Q: How can an antibody grip strands whose backbone needs hydrogen-bond partners, and whose hydrophobic side chains alternate with charged ones? The target is an archaeal CooT family nickel-binding protein: MNDWDNMCESTVFLEKDGESVEFMKDVAKILIEGDRLTIIGILGEEKTINGRIATADLMNHKITVVEE

The starting Fv is: VH: EVQLVESGAEVKKPGASVKVSCKASGYNFTILALHWVRQAPGQRLEWMGWINLFFDIAKYSQKFQDRVTITRDTSASTAYMELSSLRSEDTAIYYCARDAFIILRLSPDFLGAIFDYWGQGTLVTVSS VL: QSALTQPASVSGSPGQSITISCTGTSSDVGGYGSVSWFQQHPGKAPKLMLYDVSKTPSGVSSRFSGSKSGNTASLTISGLQAEDEADYYCSSPLSPDKLVFGGGTKLTVL

Computed backbone of the complex, before any changes:
């Protein structure tokens, strides 16, 4: 990965029934605890979802999660 | 369930190299970082470095950066730590540990480092 | 390398509560990232007991709790049991290239 990839924050999308909907922008990290995901933004904001990571495309700054 | 299984014990002479493997199962290998931590007899845990398996980028502690290489084989769900120019003080148990965070930034101001699963440890003995 | 200072040993009787401290410099403990605590029985790999100062992972007893005041993180074990006898380590990341562990505390249950 290039240094410029660090200039754009990742966006988490929720995938349900074949549709991908923006769930949270400017995500710094995601904590995985079994089937629970805690998605943490660059300003410390948190959202929790019961699910798993489906795809991760850091070249396009896009993470897709599937709710369980 | 989540498991990290390391390669078997090694006996080496000073000046040699050792390569320890860590095979992951029970989760998507590339989304979480792996760290390497060692423990000499009677000593504290000592962090050696990590690999962000998502970006395929390794970073090393200053103490080991000239002698350690951390790599991966995605098709085998396996990470490796190689330590070169071995000395007697490198005798230790070497652990791999999974980071529970997906780290989405490479900024030097951020490191996850929550080690929720550990390998069983690999004893490396360096003696002449 | 910066150190996190822990007492070398702590002891207690079954049923008591004990506290293990982990002290760093003004910016070391929790400043850059989360403080974690690990339990290690002889011959075994460490096990995560607490993360982010006070959060417990799934499967860890609520008898284990954590706190932080200034540059000192604390692990408290209530209702002490024989199987709690182990070594305990704190950790704190200081930068992307630097993670430190405390020197470890041997807990003896008498």
């Amino acid at each position: 990965m290039n240094d410029w990839d660090n200039m754009c924050e990742s966006t988490v999308f929720l995938e349900k029934d074949g549709e991908s909907v923006e769930f949270m922008k400017d995500v710094a990290k995601i904590l995985i605890e079994g089937d629970r995901l805690t998605i943490i933004g660059i300003l410390g904001e948190e959202k929790t979802i019961n699910g798993r990571i489906a795809t991760a495309d850091l070249m396009n700054h896009k993470i897709t999660v599937v709710e369980e | 369930e989540v498991q990290l299984v390391e390669s078997g014990a090694e006996v080496k002479k000073p000046g040699a190299s050792v390569k320890v493997s860590c095979k992951a199962s029970g989760y998507n290998f590339t989304i979480l970082a792996l760290h390497w931590v060692r423990q000499a007899p009677g000593q504290r845990l000592e962090w050696m470095g990590w690999i962000n398996l998502f970006f395929d980028i390794a970073k090393y502690s200053q103490k080991f950066q000239d002698r350690v290489t951390i790599t991966r084989d995605t098709s085998a769900s396996t990470a490796y730590m190689e330590l070169s120019s071995l000395r007697s003080e490198d005798t230790a148990i070497y652990y791999c540990a999974r980071d529970a965070f997906i780290i989405l930034r490479l900024s030097p101001d951020f490191l996850g480092a929550i080690f929720d699963y550990w390998g069983q440890g690999t004893l490396v003995t360096v003696s002449s | 390398q910066s150190a996190l200072t822990q007492p070398a040993s702590v002891s207690g009787s079954p049923g008591q509560s004990i506290t293990i401290s982990c002290t760093g410099t003004s910016s070391d403990v929790g400043g850059y990232g989360s403080v974690s605590w690990f339990q290690q029985h002889p011959g075994k790999a460490p096990k995560l007991m607490l993360y982010d100062v006070s959060k417990t992972p799934s499967g860890v007893s609520s008898r284990f709790s954590g706190s932080k005041s200034g540059n000192t993180a604390s692990l408290t074990i209530s209702g002490l049991q024989a199987e709690d006898e182990a070594d305990y380590y704190c950790s704190s990341p200081l930068s992307p290239d630097k993670l430190v562990f405390g020197g470890g505390t041997k807990l003896t249950v008498l």

A: It has to match backbone and cover greasy surface without stranding a charge. All structures and binding effects here are computed, not measured. Numbering is sequential along each chain; H: and L: mark the heavy and light chains, and target residues have no prefix. Initially, CDR-H3 pairs its backbone with A28, I30 and I32.

Q: What comes of F to N at position H:54 with R to W at H:105?

A: H:F54, in CDR-H2, rests on L58, and H:R105, in CDR-H3, forms a salt bridge with E9. Predicted binding is about unchanged, so the start remains the incumbent. Asparagine still meets L58, while tryptophan contacts C8, A28 and I42 and makes a backbone bond to A28, perhaps offsetting the lost bridge.

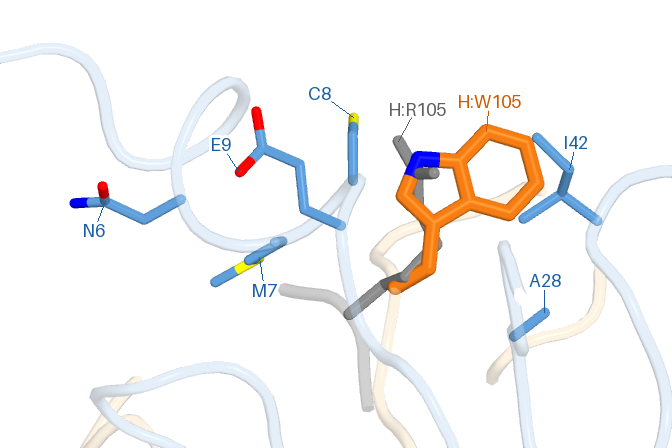
R to W at H:105 near C8, E9, A28 and I42, with the old side chain gray, the new orange and target residues blue. Dashes in these pictures mark polar contacts in a single prediction; the text counts only contacts that most of the models share.

Q: And F to Y at position H:110?

A: This CDR-H3 ring grazes A28 and K29. The substitution is computed to be neutral. Tyrosine settles against both and I42, hydrogen-bonding to the I42 backbone, but the E9 salt bridge disappears, possibly cancelling the gain.

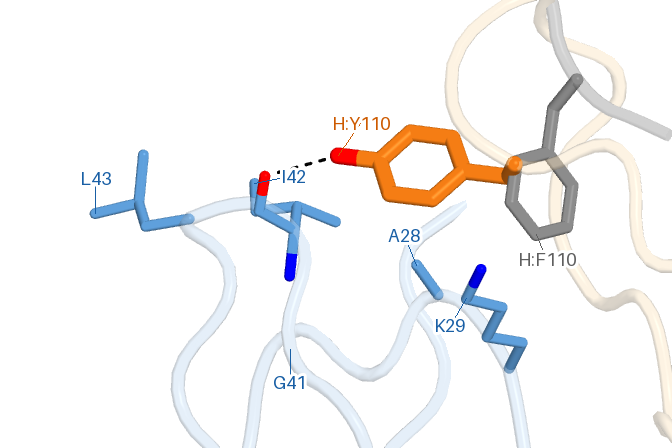
F to Y at H:110 beside A28, K29 and I42.

Q: What about Y to N at position L:51?

A: This framework tyrosine lies on L31 and hydrogen-bonds to E33. Predicted binding hardly moves. Asparagine only brushes those residues, suggesting that both contacts are dispensable.

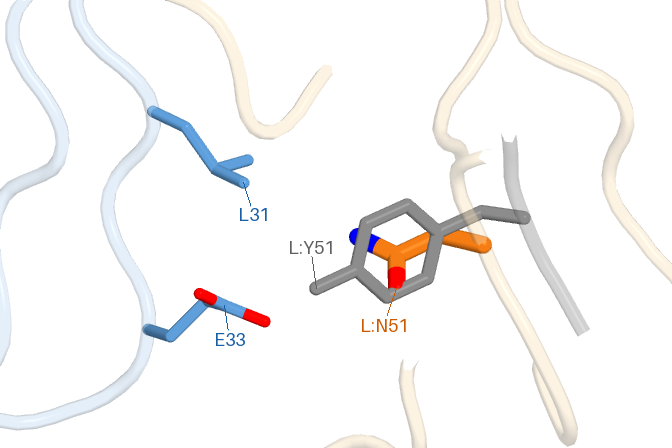
Y to N at L:51 beside L31 and E33.

Q: Take A to L at position H:100, I to G at H:103 and L to Y at H:104.

A: H:A100 pairs with the I32 backbone, and H:I103 skims A28 and K29. H:L104 pairs with A28 and nestles among V27, A28, I30, L58 and I63. The design is a far poorer predicted binder, with no reliable placement. Tyrosine may overfill that hollow, or glycine loosen the loop; the effects cannot be separated.

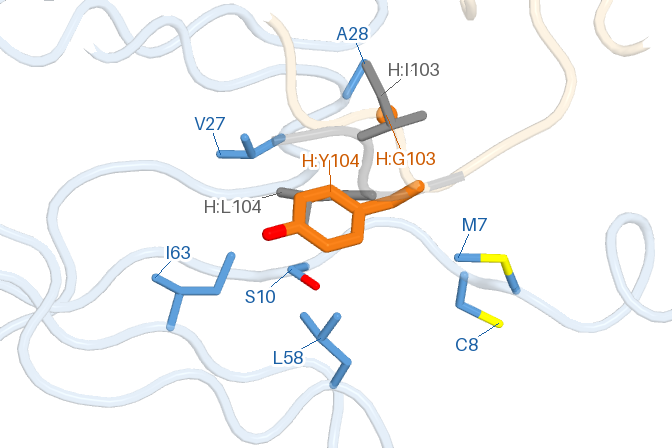
L to Y at H:104 and I to G at H:103 near V27, A28, L58 and I63.

Q: How does F to N at position H:101 fare?

A: The ring covers K29, I30, L31 and I40. This design is a better predicted binder and becomes the incumbent. Asparagine touches only L31, and the E9 salt bridge goes, so the contacts do not explain the gain.

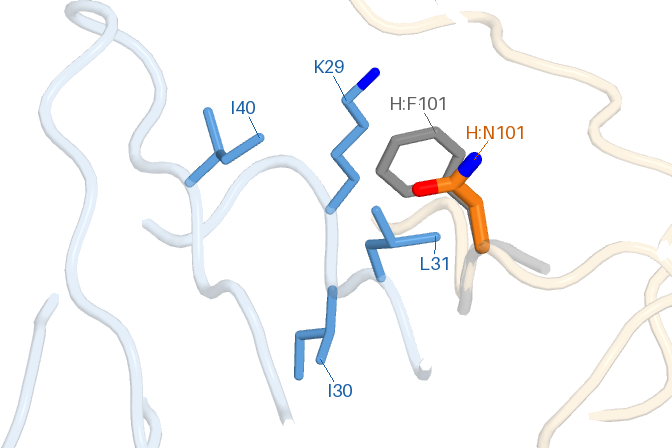
F to N at H:101 beside K29, I30, L31 and I40.

Q: Suppose L to P at position H:106 joins S to Y at L:34.

A: H:L106 leans on W4; L:S34, in CDR-L1, has no stable contact. The pair is computed to be neutral. In a shifted pose, proline meets W4 and D5, and tyrosine grazes K29. Salt bridges link H:R105 to E9 and L:D52 to K29, but H:L104 loses its backbone bond, perhaps an even trade.

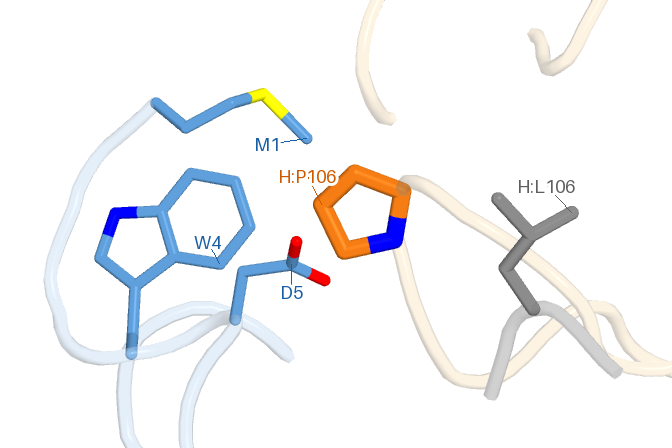
L to P at H:106 near W4 and D5, with the old binder overlaid on the new pose.

Q: What about N to D at position H:101, L to S at H:104 and P to I at L:96?

A: H:N101 touches L31, H:L104 fills its hollow, now including S10, and L:P96 makes no lasting contact. The combination is computed to be strongly unfavorable, and no dependable pose emerges. Small, polar serine plausibly leaves hydrophobic surface uncovered, though the other substitutions may contribute.

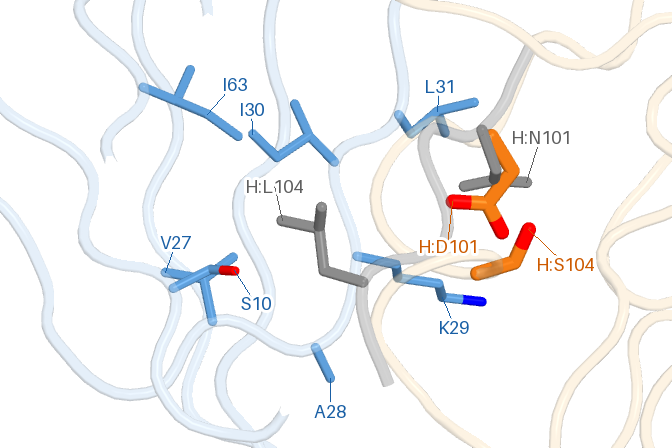
L to S at H:104 and N to D at H:101 near V27, I30, L31 and I63, overlaid on the earlier pose.

Q: And I to M at position H:102, R to S at H:105 and L to P at H:106?

A: H:I102 pairs with the I30 backbone and contacts I30, I32 and I53. H:R105 now bonds to the A28 backbone, and H:L106 touches W4. The result is a better predicted binder, and all these substitutions carry forward. The pose shifts: methionine keeps the backbone bond and reaches I30, I53 and I63, serine disengages, and proline stays on W4. Flexible methionine may fit better, or proline stiffen the loop, but neither is isolated.

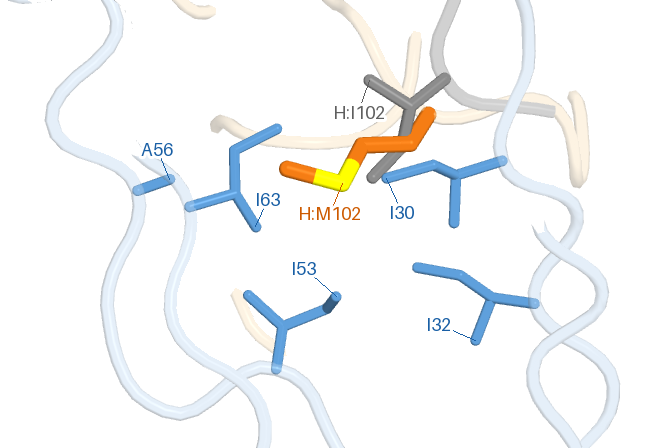
I to M at H:102 among I30, I32, I53 and I63.

Q: What does I to G at position H:114 do?

A: This CDR-H3 isoleucine sits against L31. The design is a much poorer predicted binder. Glycine makes no steady contact, probably exposing L31 and leaving the loop more mobile.

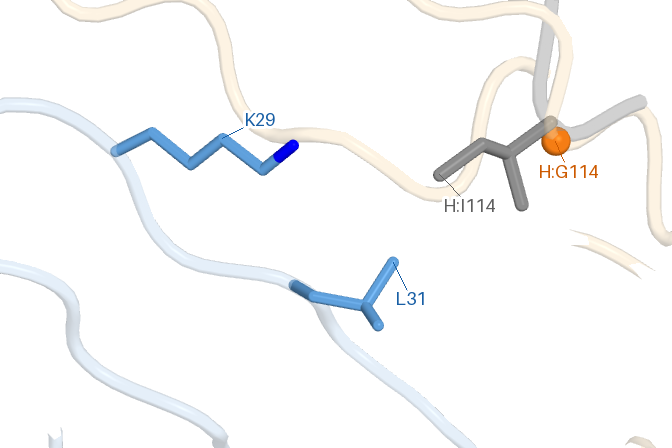
I to G at H:114 near K29 and L31.

Q: Consider I to D at position H:103, P to T at H:106 and G to N at H:112.

A: H:I103 just reaches L58, H:P106 rests on W4, and H:G112 has no steady partner. Together they are computed to be highly unfavorable. Threonine hydrogen-bonds to E9 and asparagine to K29, while aspartate skims A28 and K29, and H:M102 loses I53. The new polar bonds may not repay the cost of shedding water.

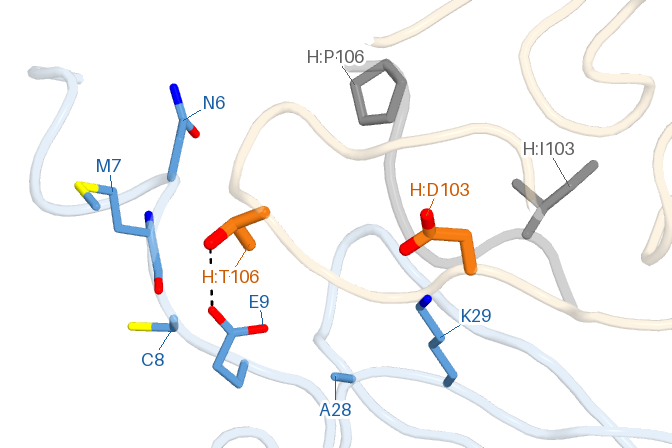
P to T at H:106 and I to D at H:103 near E9, A28 and K29, with the old binder overlaid on the new pose.

Q: How about Y to W at position L:51?

A: Tyrosine still engages L31 and E33. Tryptophan gives a poorer predicted binder. It keeps L31 without the E33 bond. Since asparagine is tolerated without that bond, bulk is the likelier problem.

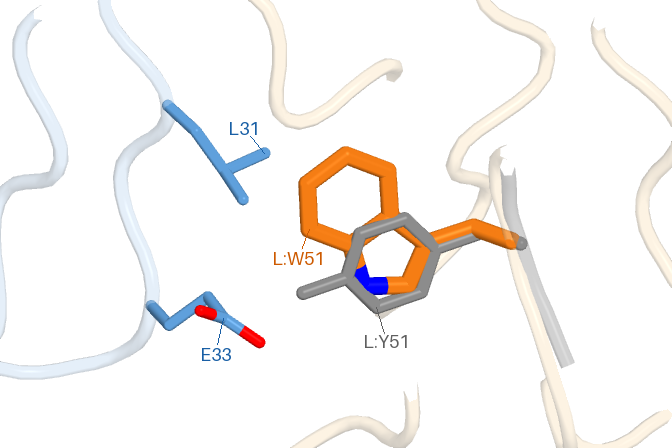
Y to W at L:51 beside L31 and E33.

Q: And I to V at position H:31 with F to P at H:54?

A: H:I31, in CDR-H1, contacts I53, and H:F54 covers L58. This is a far poorer predicted binder. Valine leaves I53 and only grazes I32 and A56; proline still meets L58. Shorter reach or a distorted CDR-H2 could be responsible.

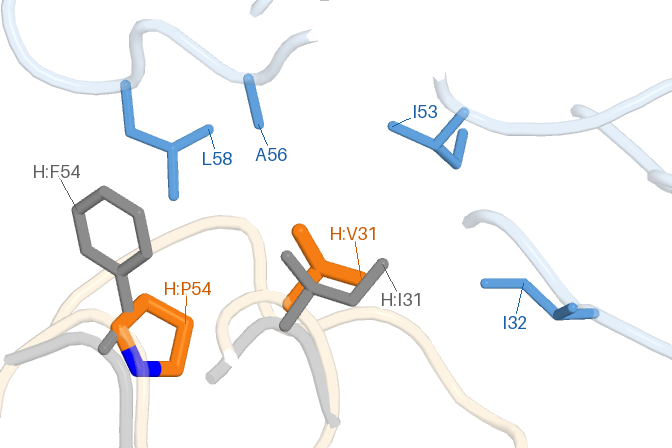
I to V at H:31 and F to P at H:54 near I32, I53, A56 and L58.

Q: What follows from F to L at position H:55 with I to Y at H:103?

A: H:F55 lies on L58, which H:I103 only brushes. The pair is computed to be favorable, making a new incumbent. The pose shifts, with leucine keeping L58 and tyrosine lying against K29. H:F54 gains A56 and H:L104 gains S10 and V27, although H:M102 leaves I53 and I63. An aromatic ring may suit lysine's long hydrocarbon stem, but the credit cannot be divided.

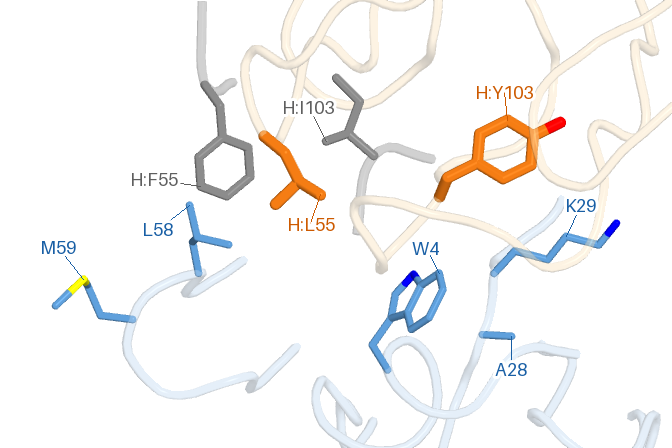
F to L at H:55 and I to Y at H:103 near K29 and L58.

Q: What about S to Y at position H:107?

A: This serine has no consistent target contact. Predicted binding stays level. Tyrosine finds no partner either, so it probably faces solvent.

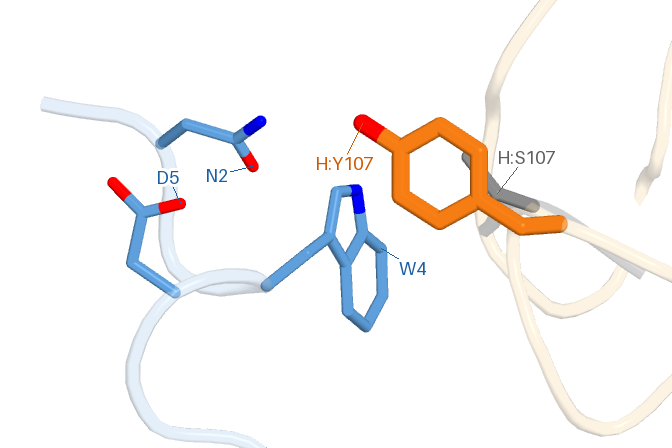
S to Y at H:107 with N2, W4 and D5.

Q: And Y to F at position L:51 with K to Q at L:55?

A: L:Y51 touches and hydrogen-bonds to E33; L:K55, in CDR-L2, grazes E46. The computed effect is neutral. Phenylalanine stays against E33 and glutamine disengages, again suggesting that the hydroxyl matters little.

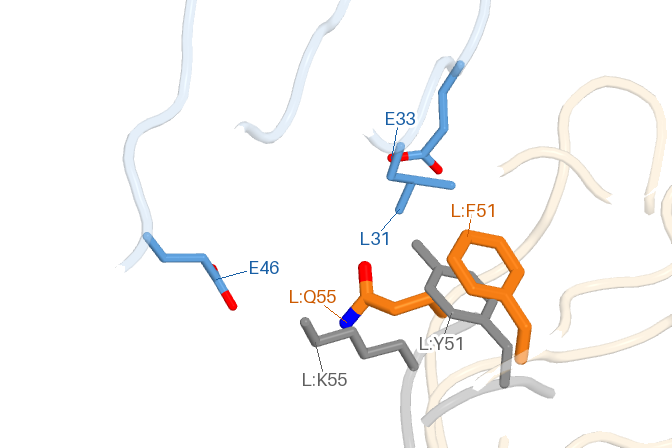
Y to F at L:51 and K to Q at L:55 near E33 and E46.

Q: How do M to D at position H:102 and S to N at H:107 fare?

A: H:M102 holds I30 through backbone and side chain, while H:S107 is free. The design is a much poorer predicted binder, without a trustworthy pose. Since H:107 tolerates tyrosine, the likelier cause is a charge facing hydrophobic I30.

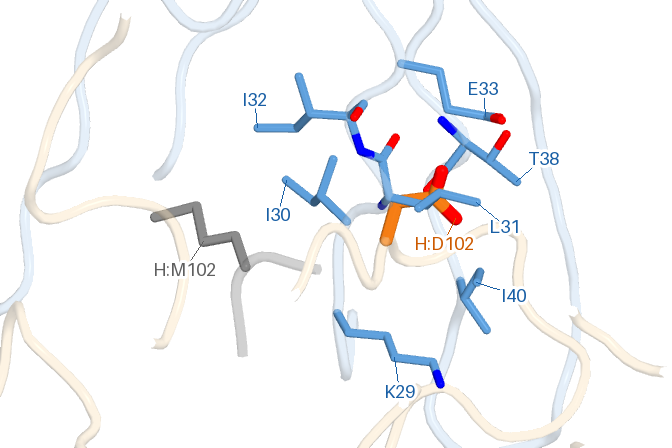
M to D at H:102 near I30 and I32, overlaid on the earlier pose.

Q: What about M to Y at position H:102 with F to Q at H:110?

A: Methionine sits on I30, and H:F110 now lies against K29. These substitutions are computed to be strongly unfavorable, and the docking becomes uncertain. A rigid ring may crowd the paired strands, or glutamine may cover K29 poorly.

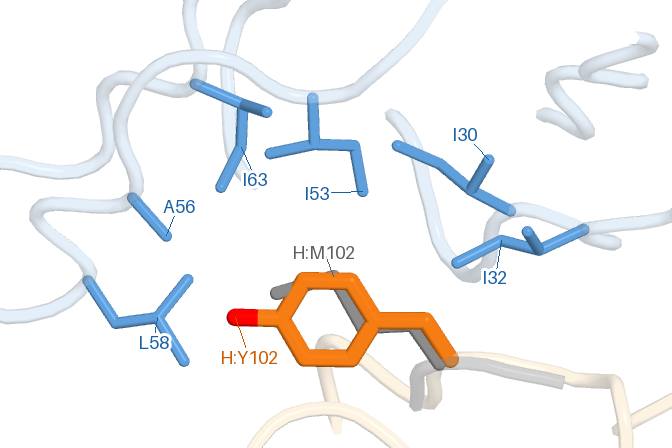
M to Y at H:102 among I30, I32, I53 and I63.

Q: Which design is best overall?

A: The incumbent with H:L55, H:N101, H:M102, H:Y103, H:S105 and H:P106 is a far better predicted binder than the start, with a confidently modelled interface: VH: EVQLVESGAEVKKPGASVKVSCKASGYNFTILALHWVRQAPGQRLEWMGWINLFLDIAKYSQKFQDRVTITRDTSASTAYMELSSLRSEDTAIYYCARDANMYLSPSPDFLGAIFDYWGQGTLVTVSS VL: QSALTQPASVSGSPGQSITISCTGTSSDVGGYGSVSWFQQHPGKAPKLMLYDVSKTPSGVSSRFSGSKSGNTASLTISGLQAEDEADYYCSSPLSPDKLVFGGGTKLTVL

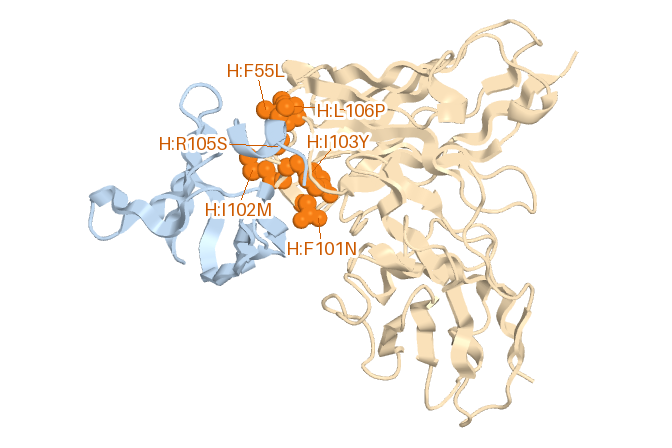
The final complex, with the target pale blue, the binder pale orange and side chains differing from the start as orange spheres.

Q: What does this target want from a binder?

A: The predictions favor CDR-H3 backbone pairing from H:100, H:102 and H:104 to I32, I30 and A28. They favor aliphatic side chains at H:102 against I30, H:104 among V27, I30 and I63, and H:114 against L31. Asparagine at H:101 and aromatic rings at H:103 and H:110 attend K29, while hydrophobic H:31, H:32, H:54 and H:55 cover I53, I32 and L58.

They disfavor glycine at H:114 and tryptophan at L:51. On the weaker evidence of combined substitutions, avoid charged, small polar or bulky aromatic residues at H:102 and H:104, and shortening H:31 alongside proline at H:54. Peripheral salt bridges and extra hydrogen bonds bring no clear predicted benefit.